Designing a minibinder for a Tox-REase-5 domain protein

The target, a Tox-REase-5 domain-containing protein from Myxococcaceae: MTVRQPRSQDTGGPAKEAMKPPARRYQEQITGHSADDAYWVGGMSTPTGGVKFDGFRKGVLLEAKGPGYAKFFDEMEPKEWFRYSGAQGLVDQAQRQTNKVRGLGIPIEWHVAEAQAAAAFRRLLEGAGIEGIKVLHTPAL

The starting binder, 65 residues long: MNIKLVKKVAKLYREDYDDFKGSPDIDLDFFFEVMDFLYDKTGDIEEAYRIQKEGYELFKKEYLK

In silico complex, binder last:
Amino acid sequence: MTVRQPRSQDTGGPAKEAMKPPARRYQEQITGHSADDAYWVGGMSTPTGGVKFDGFRKGVLLEAKGPGYAKFFDEMEPKEWFRYSGAQGLVDQAQRQTNKVRGLGIPIEWHVAEAQAAAAFRRLLEGAGIEGIKVLHTPAL
Amino acid sequence: MNIKLVKKVAKLYREDYDDFKGSPDIDLDFFFEVMDFLYDKTGDIEEAYRIQKEGYELFKKEYLK
Repeated sequence: MTVRQPRSQDTGGPAKEAMKPPARRYQEQITGHSADDAYWVGGMSTPTGGVKFDGFRKGVLLEAKGPGYAKFFDEMEPKEWFRYSGAQGLVDQAQRQTNKVRGLGIPIEWHVAEAQAAAAFRRLLEGAGIEGIKVLHTPAL
Repeated sequence: MNIKLVKKVAKLYREDYDDFKGSPDIDLDFFFEVMDFLYDKTGDIEEAYRIQKEGYELFKKEYLK
């Protein structure tokens, strides 16, 4: 059994650059701990059945969606090409999270840095029939 | 037109494949990280998506070989 591996440790290139200071700072703002840490429920990895969250704080499972998501939407609707790529991925992520906590009574919050993106995420999840995630606009500090 | 960036994207997916293979949450995060990187380079989210798609397809072709 191994201790949790930080997500950003092993990619010296664009993956590290793509997780820019703003997104990293936002995740740390929301969770209260290092962005290098992942919080897993039901296992320590996906192959063992685990589902990853950014954090767990005051009894609430947390997902942080930093700046930059609004560019994938035309107001509240996903851009056409995004609908079948990243937007579906967000829905699938939400479904995995809600499925994992079904019956446990553990609330899930998605904190979203951009107000437009928060509204778009609410509409996206509502349209997909996802229940059990509170989407909050939490401005980046 | 952005063959240099397309090849860069393919390389990124190849280098990190073991990290996100079978891990859809990590794969999703990586997609957005790549898209943010490409947007920073192009200034155009539509162009960024075209490059990501081509790079991912190139990665799949190379991986299957």

The target site combines a largely nonpolar patch (Y69, F72, W81, F82, G86, G89, L90) with positively charged K52, K71 and R96. The binder meets it mainly through helix 2, helped by helix 3. All structures here are computed, so read every effect on binding as a prediction rather than a measurement.

Each candidate mutates the reference, the best binder so far, and is compared with it. Residues belong to the binder unless assigned to the target.

Q: If D16->V and S23->D were adopted, would they be worth keeping for binding?

A: Not especially; predicted binding barely changes, and the starting binder remains the reference. Position 16, in helix 1, makes no steady contact either way. Loop residue S23 grazes target T46 and P47, whereas aspartate hydrogen-bonds to T46. The pose also shifts, with no net benefit.

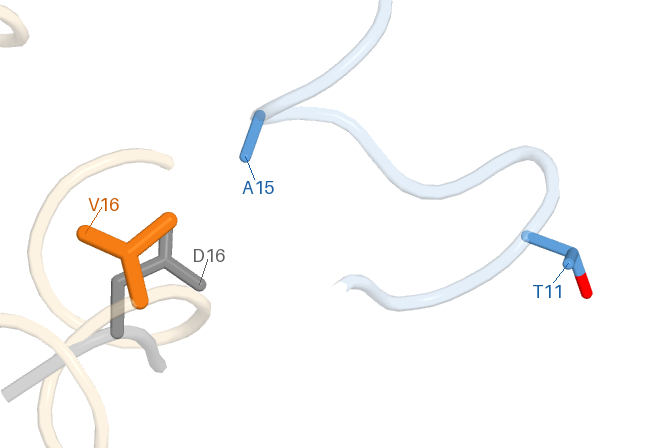
D16->V with target T11 and A15; close-ups show old side chains in gray, new ones in orange and target residues in blue. In every panel, a dashed line is a polar contact in that particular model; the text follows the consensus of the predictions, so the two can differ.

Q: Should D19->P, L28->W, D36->Y and D40->S together be considered a gain-of-binding variant?

A: No, a large loss is predicted, and no reliable complex emerges. In helix 2, L28 rests against target G89, L90 and Q93, where tryptophan may be too bulky, while tyrosine cannot reproduce D36's salt bridge to target K71. Proline could also distort helix 1. The causes cannot be separated.

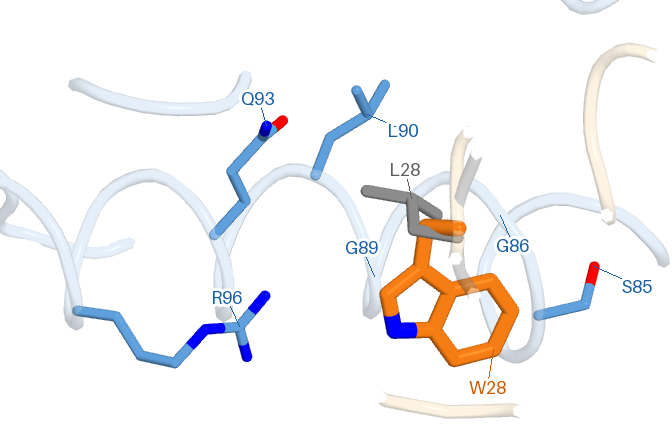
L28->W overlaid on the reference pose, with target G89, L90 and Q93.

Q: Is the R14->I, F31->Y variant affinity-enhancing, affinity-reducing or neutral?

A: Affinity-enhancing in the model, and it becomes the reference. Position 14, in helix 1, has no steady contact before or after. In helix 2, both rings at 31 lie against target G86, whose lack of a side chain suits a flat partner. These contacts do not explain the gain, and neither mutation can be credited alone.

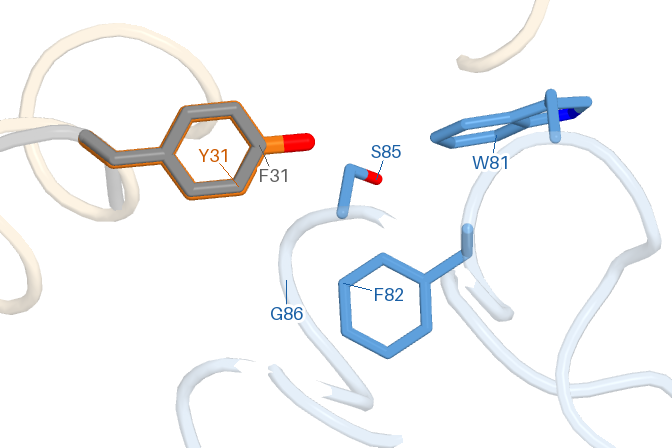
F31->Y with target W81, F82, S85 and G86.

Q: Does combining E15->W, S23->G, Y31->N and E46->K weaken or strengthen the association?

A: It is predicted to weaken it greatly, leaving the binder's placement uncertain. Asparagine removes the ring over target G86, and lysine reverses the charge of helix 3's E46, which leans on and hydrogen-bonds to target W81. These seem likelier causes than changing E15 or S23, which have little or no contact.

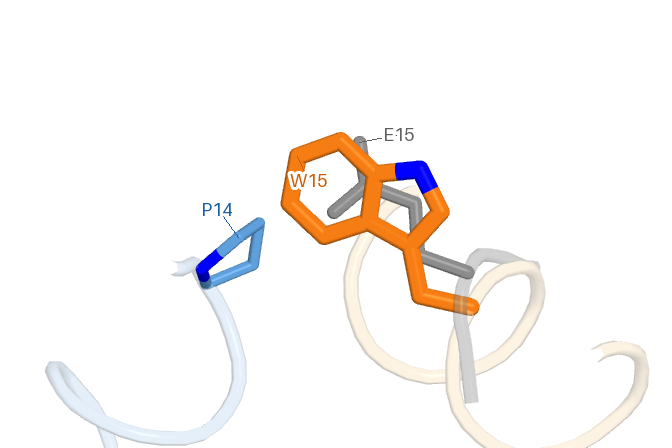
E15->W overlaid on the reference pose, with target P14.

Q: Would L12->K with Y39->H be worth adopting?

A: No, predicted binding declines. In helix 1, L12 brushes target P14, and lysine loses that touch. In helix 2, histidine still meets target K71, but its smaller ring may cover the lysine's hydrocarbon stem less well than tyrosine does. Either change could contribute.

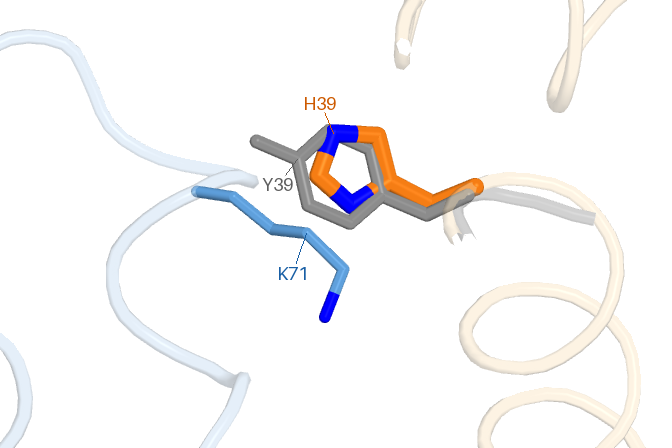
Y39->H with target K71.

Q: Does I3->M with E33->Q count as a gain-of-binding variant?

A: No, the predicted effect is about neutral, so the reference stands. Position 3 has no steady contact either way. In helix 2, E33 lies against target A18 and M19, and glutamine retains only A18. The negative charge here appears dispensable.

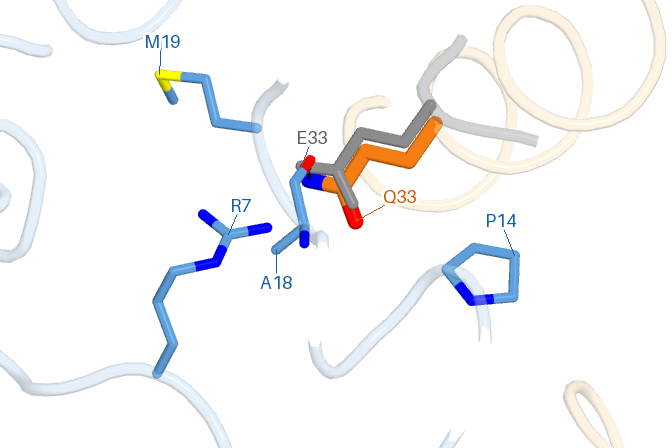
E33->Q with target P14, A18 and M19.

Q: How would you classify the effect of D25->E with Y31->V on affinity?

A: Strongly affinity-reducing, by prediction, with no dependable pose. D25, early in helix 2, hydrogen-bonds to the backbone of target K52 and forms a salt bridge with target R96. Glutamate keeps the charge but may be too long for that geometry. Valine also removes the ring at 31, so the blame is unresolved.

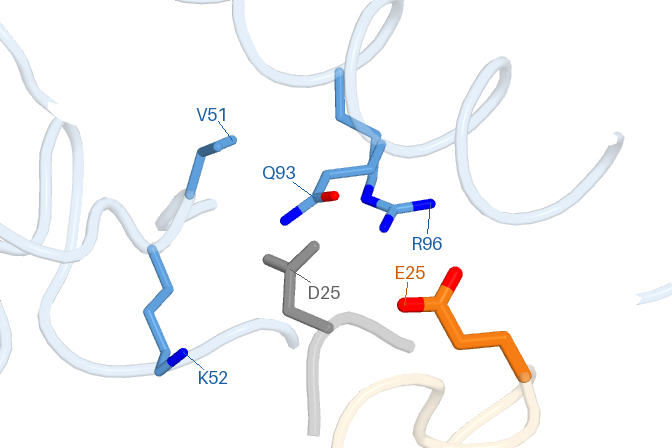
D25->E overlaid on the reference pose, with target V51, K52, Q93 and R96.

Q: Do D25->S and E33->I strengthen or weaken the association?

A: They weaken it in the model. Small, uncharged serine gives up the target K52 contacts and only grazes target R96, while isoleucine preserves position 33's contacts with target A18 and M19. The lost polar anchor at 25 is therefore the likelier cause.

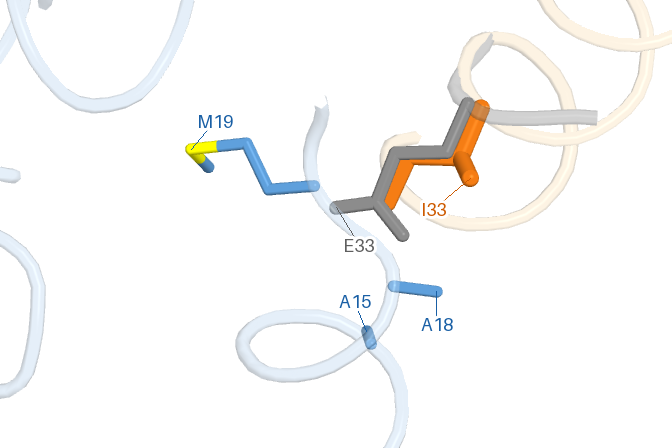
E33->I with target A15, A18 and M19.

Q: If D25->G and D36->Y were adopted, would they be worth keeping?

A: No, predicted binding falls sharply, and the complex cannot be modeled with confidence. Both mutations remove acids from helix 2, one paired with target R96 and the other with target K71. Glycine may also loosen the helix.

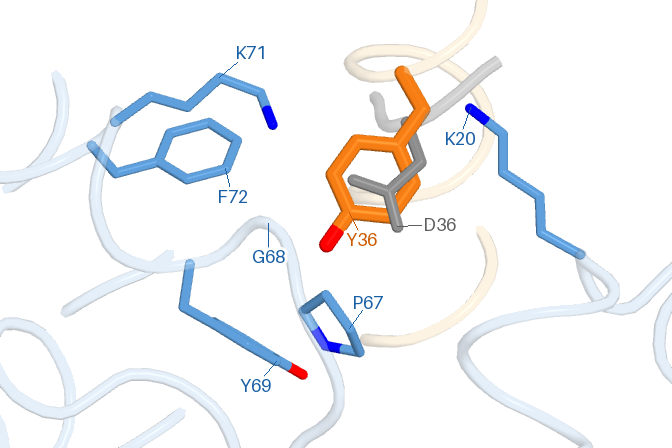
D36->Y with target K20, Y69, K71 and F72.

Q: Should G22->F, F32->R, V34->I and D40->Q together be considered a gain-of-binding variant?

A: No, a severe loss is predicted, without a trustworthy pose. F32, in the middle of helix 2, nestles among target Y69, F72, F82, G86 and L90, a poor home for charged arginine. That is the leading suspect, although glutamine also forfeits D40's salt bridge to target K20 in this reference, and phenylalanine could strain the loop at 22.

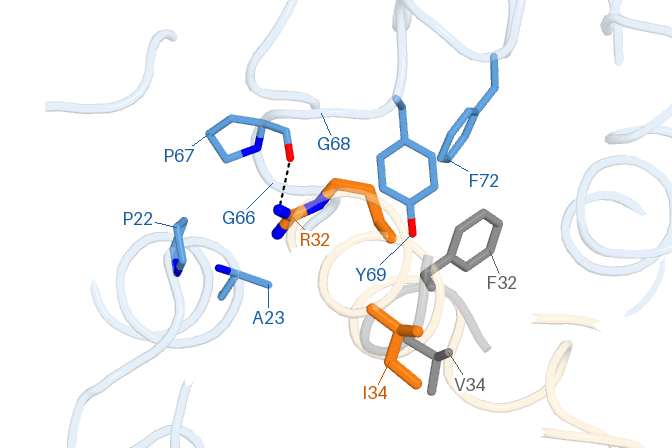
F32->R and V34->I with target P67, G68, Y69 and F72.

Q: Is L28->Y with D40->S affinity-enhancing, affinity-reducing or neutral?

A: Strongly affinity-reducing in the prediction, with no settled placement. As with tryptophan, a large ring may not fit where leucine meets target G89, L90 and Q93. However, both candidates also carry D40->S, which here removes the acid paired with target K20, so crowding remains an inference.

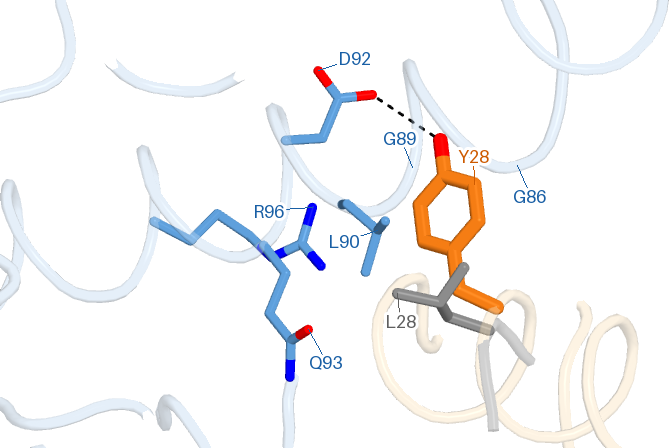
L28->Y with target G89, L90, Q93 and R96.

Q: Does D16->N with D19->Y weaken or strengthen the association?

A: Neither, as modeled, and it is not carried forward. These helix 1 aspartates have no steady contacts in the reference. Asparagine now skims target T11 and A15, and tyrosine rests on target S8, but such peripheral contacts seem to add little.

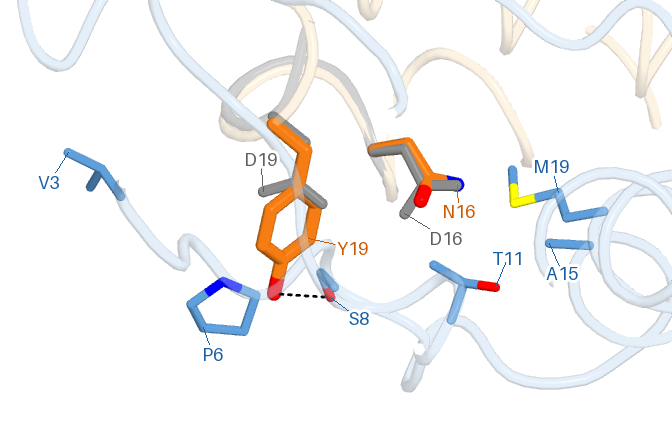
D19->Y and D16->N with target S8, T11 and A15.

Q: Would D19->K, S23->N, E33->Q and D40->E be worth adopting together?

A: Yes, predicted binding improves, making this the reference. K19 gains a light touch on target G13, and N23 hydrogen-bonds to target T46. Q33 moves from target A18 and M19 to A15, while E40 trades the salt bridge with target K20 for a glancing contact. Less negative charge might help, but nothing isolates the cause: a hydrogen bond from 23 and glutamine at 33 have each appeared in neutral candidates.

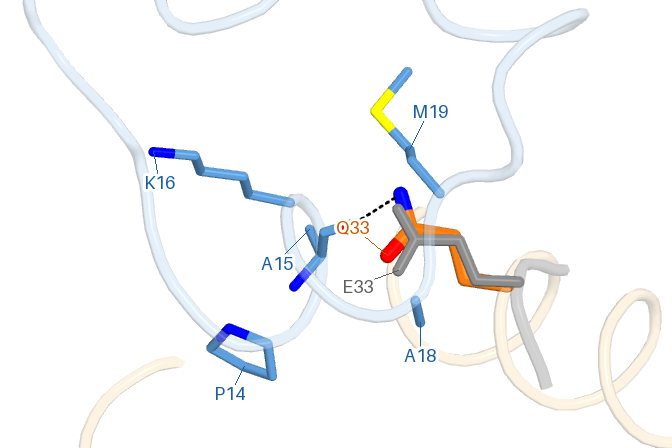
E33->Q with target P14, A15, A18 and M19.

Q: Is K8->E with Q52->V a gain-of-binding variant?

A: No, it is predicted to lose heavily, with no credible complex. Neither K8 in helix 1 nor Q52 in helix 3 steadily touches the target, so contacts offer no explanation. An effect on the binder's own fold or charge is possible.

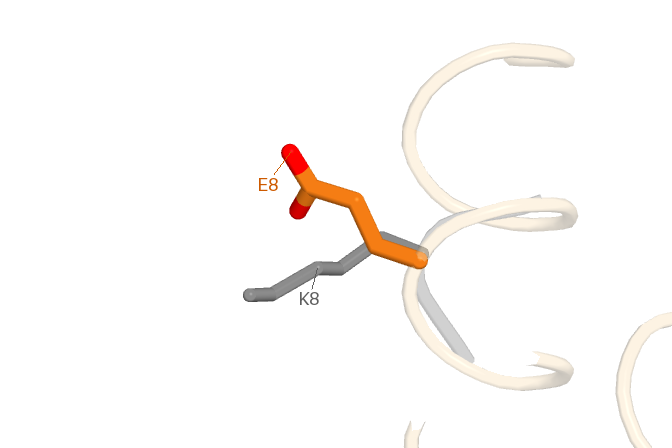
K8->E overlaid on the reference pose, with no target residue near enough to draw.

Q: How would you classify the effect of I45->A with K61->E on affinity?

A: About neutral in the model, so the reference is unchanged. In helix 3, alanine keeps I45's contacts with target K71 and W81 but loses F72 and K79; position 61 makes no steady contact. M35's contact and E46's hydrogen bond with target W81 also disappear, and D29 approaches the like-charged target D54. The contacts leave this tolerance unexplained.

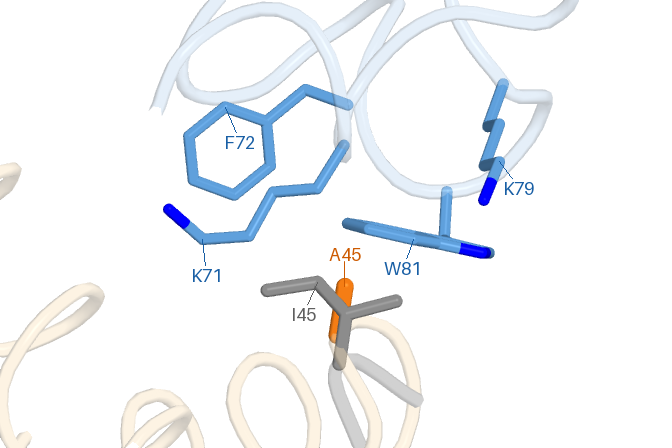
I45->A with target K71, F72, K79 and W81.

Q: Does combining Y31->L, Q33->Y, D36->Q and Y49->L strengthen or weaken the association?

A: It is predicted to weaken it drastically, and no reliable pose remains. The leucines replace rings lying against target G86 and W81, glutamine removes the charge paired with target K71, and tyrosine adds bulk near target A15. Any of these could matter.

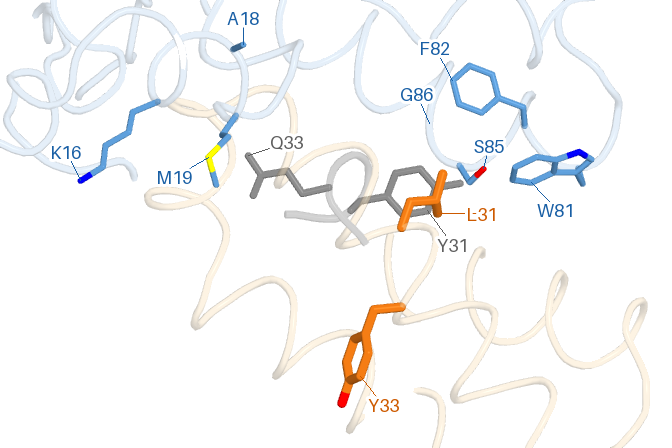
Y31->L and Q33->Y with target A18, M19, W81 and G86.

The best design overall carries R14->I, D19->K, S23->N, F31->Y, E33->Q and D40->E. It is predicted to bind better than the starting binder, through a confidently modeled interface.

Its sequence: MNIKLVKKVAKLYIEDYDKFKGNPDIDLDFYFQVMDFLYEKTGDIEEAYRIQKEGYELFKKEYLK

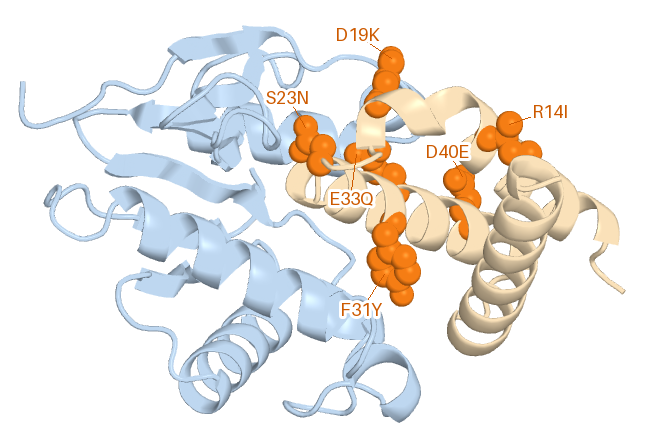
The final complex, with the target pale blue, the binder pale orange and side chains that differ from the start as orange spheres.

For this target, the predictions favor a binder whose helix 2 presents a nonpolar core flanked by acids. The core has F32 among the target's aromatic residues, a compact leucine at 28, an aromatic ring at 31 over target G86, and M35 against target F72 and W81. The acids are D25 for target K52 and R96, D29 for K52, and D36 for K71, which Y39 also covers. From helix 3, E46 and Y49 meet target W81, while position 45 tolerates a smaller side chain. Positions 16, 19, 23 and 33 allow more variety.

The predictions argue against charge at 32, large rings at 28, nonaromatic residues at 31, and replacing D25 or D36. Even positions away from the target deserve care. Because every candidate combines mutations, these preferences are inferences rather than isolated effects.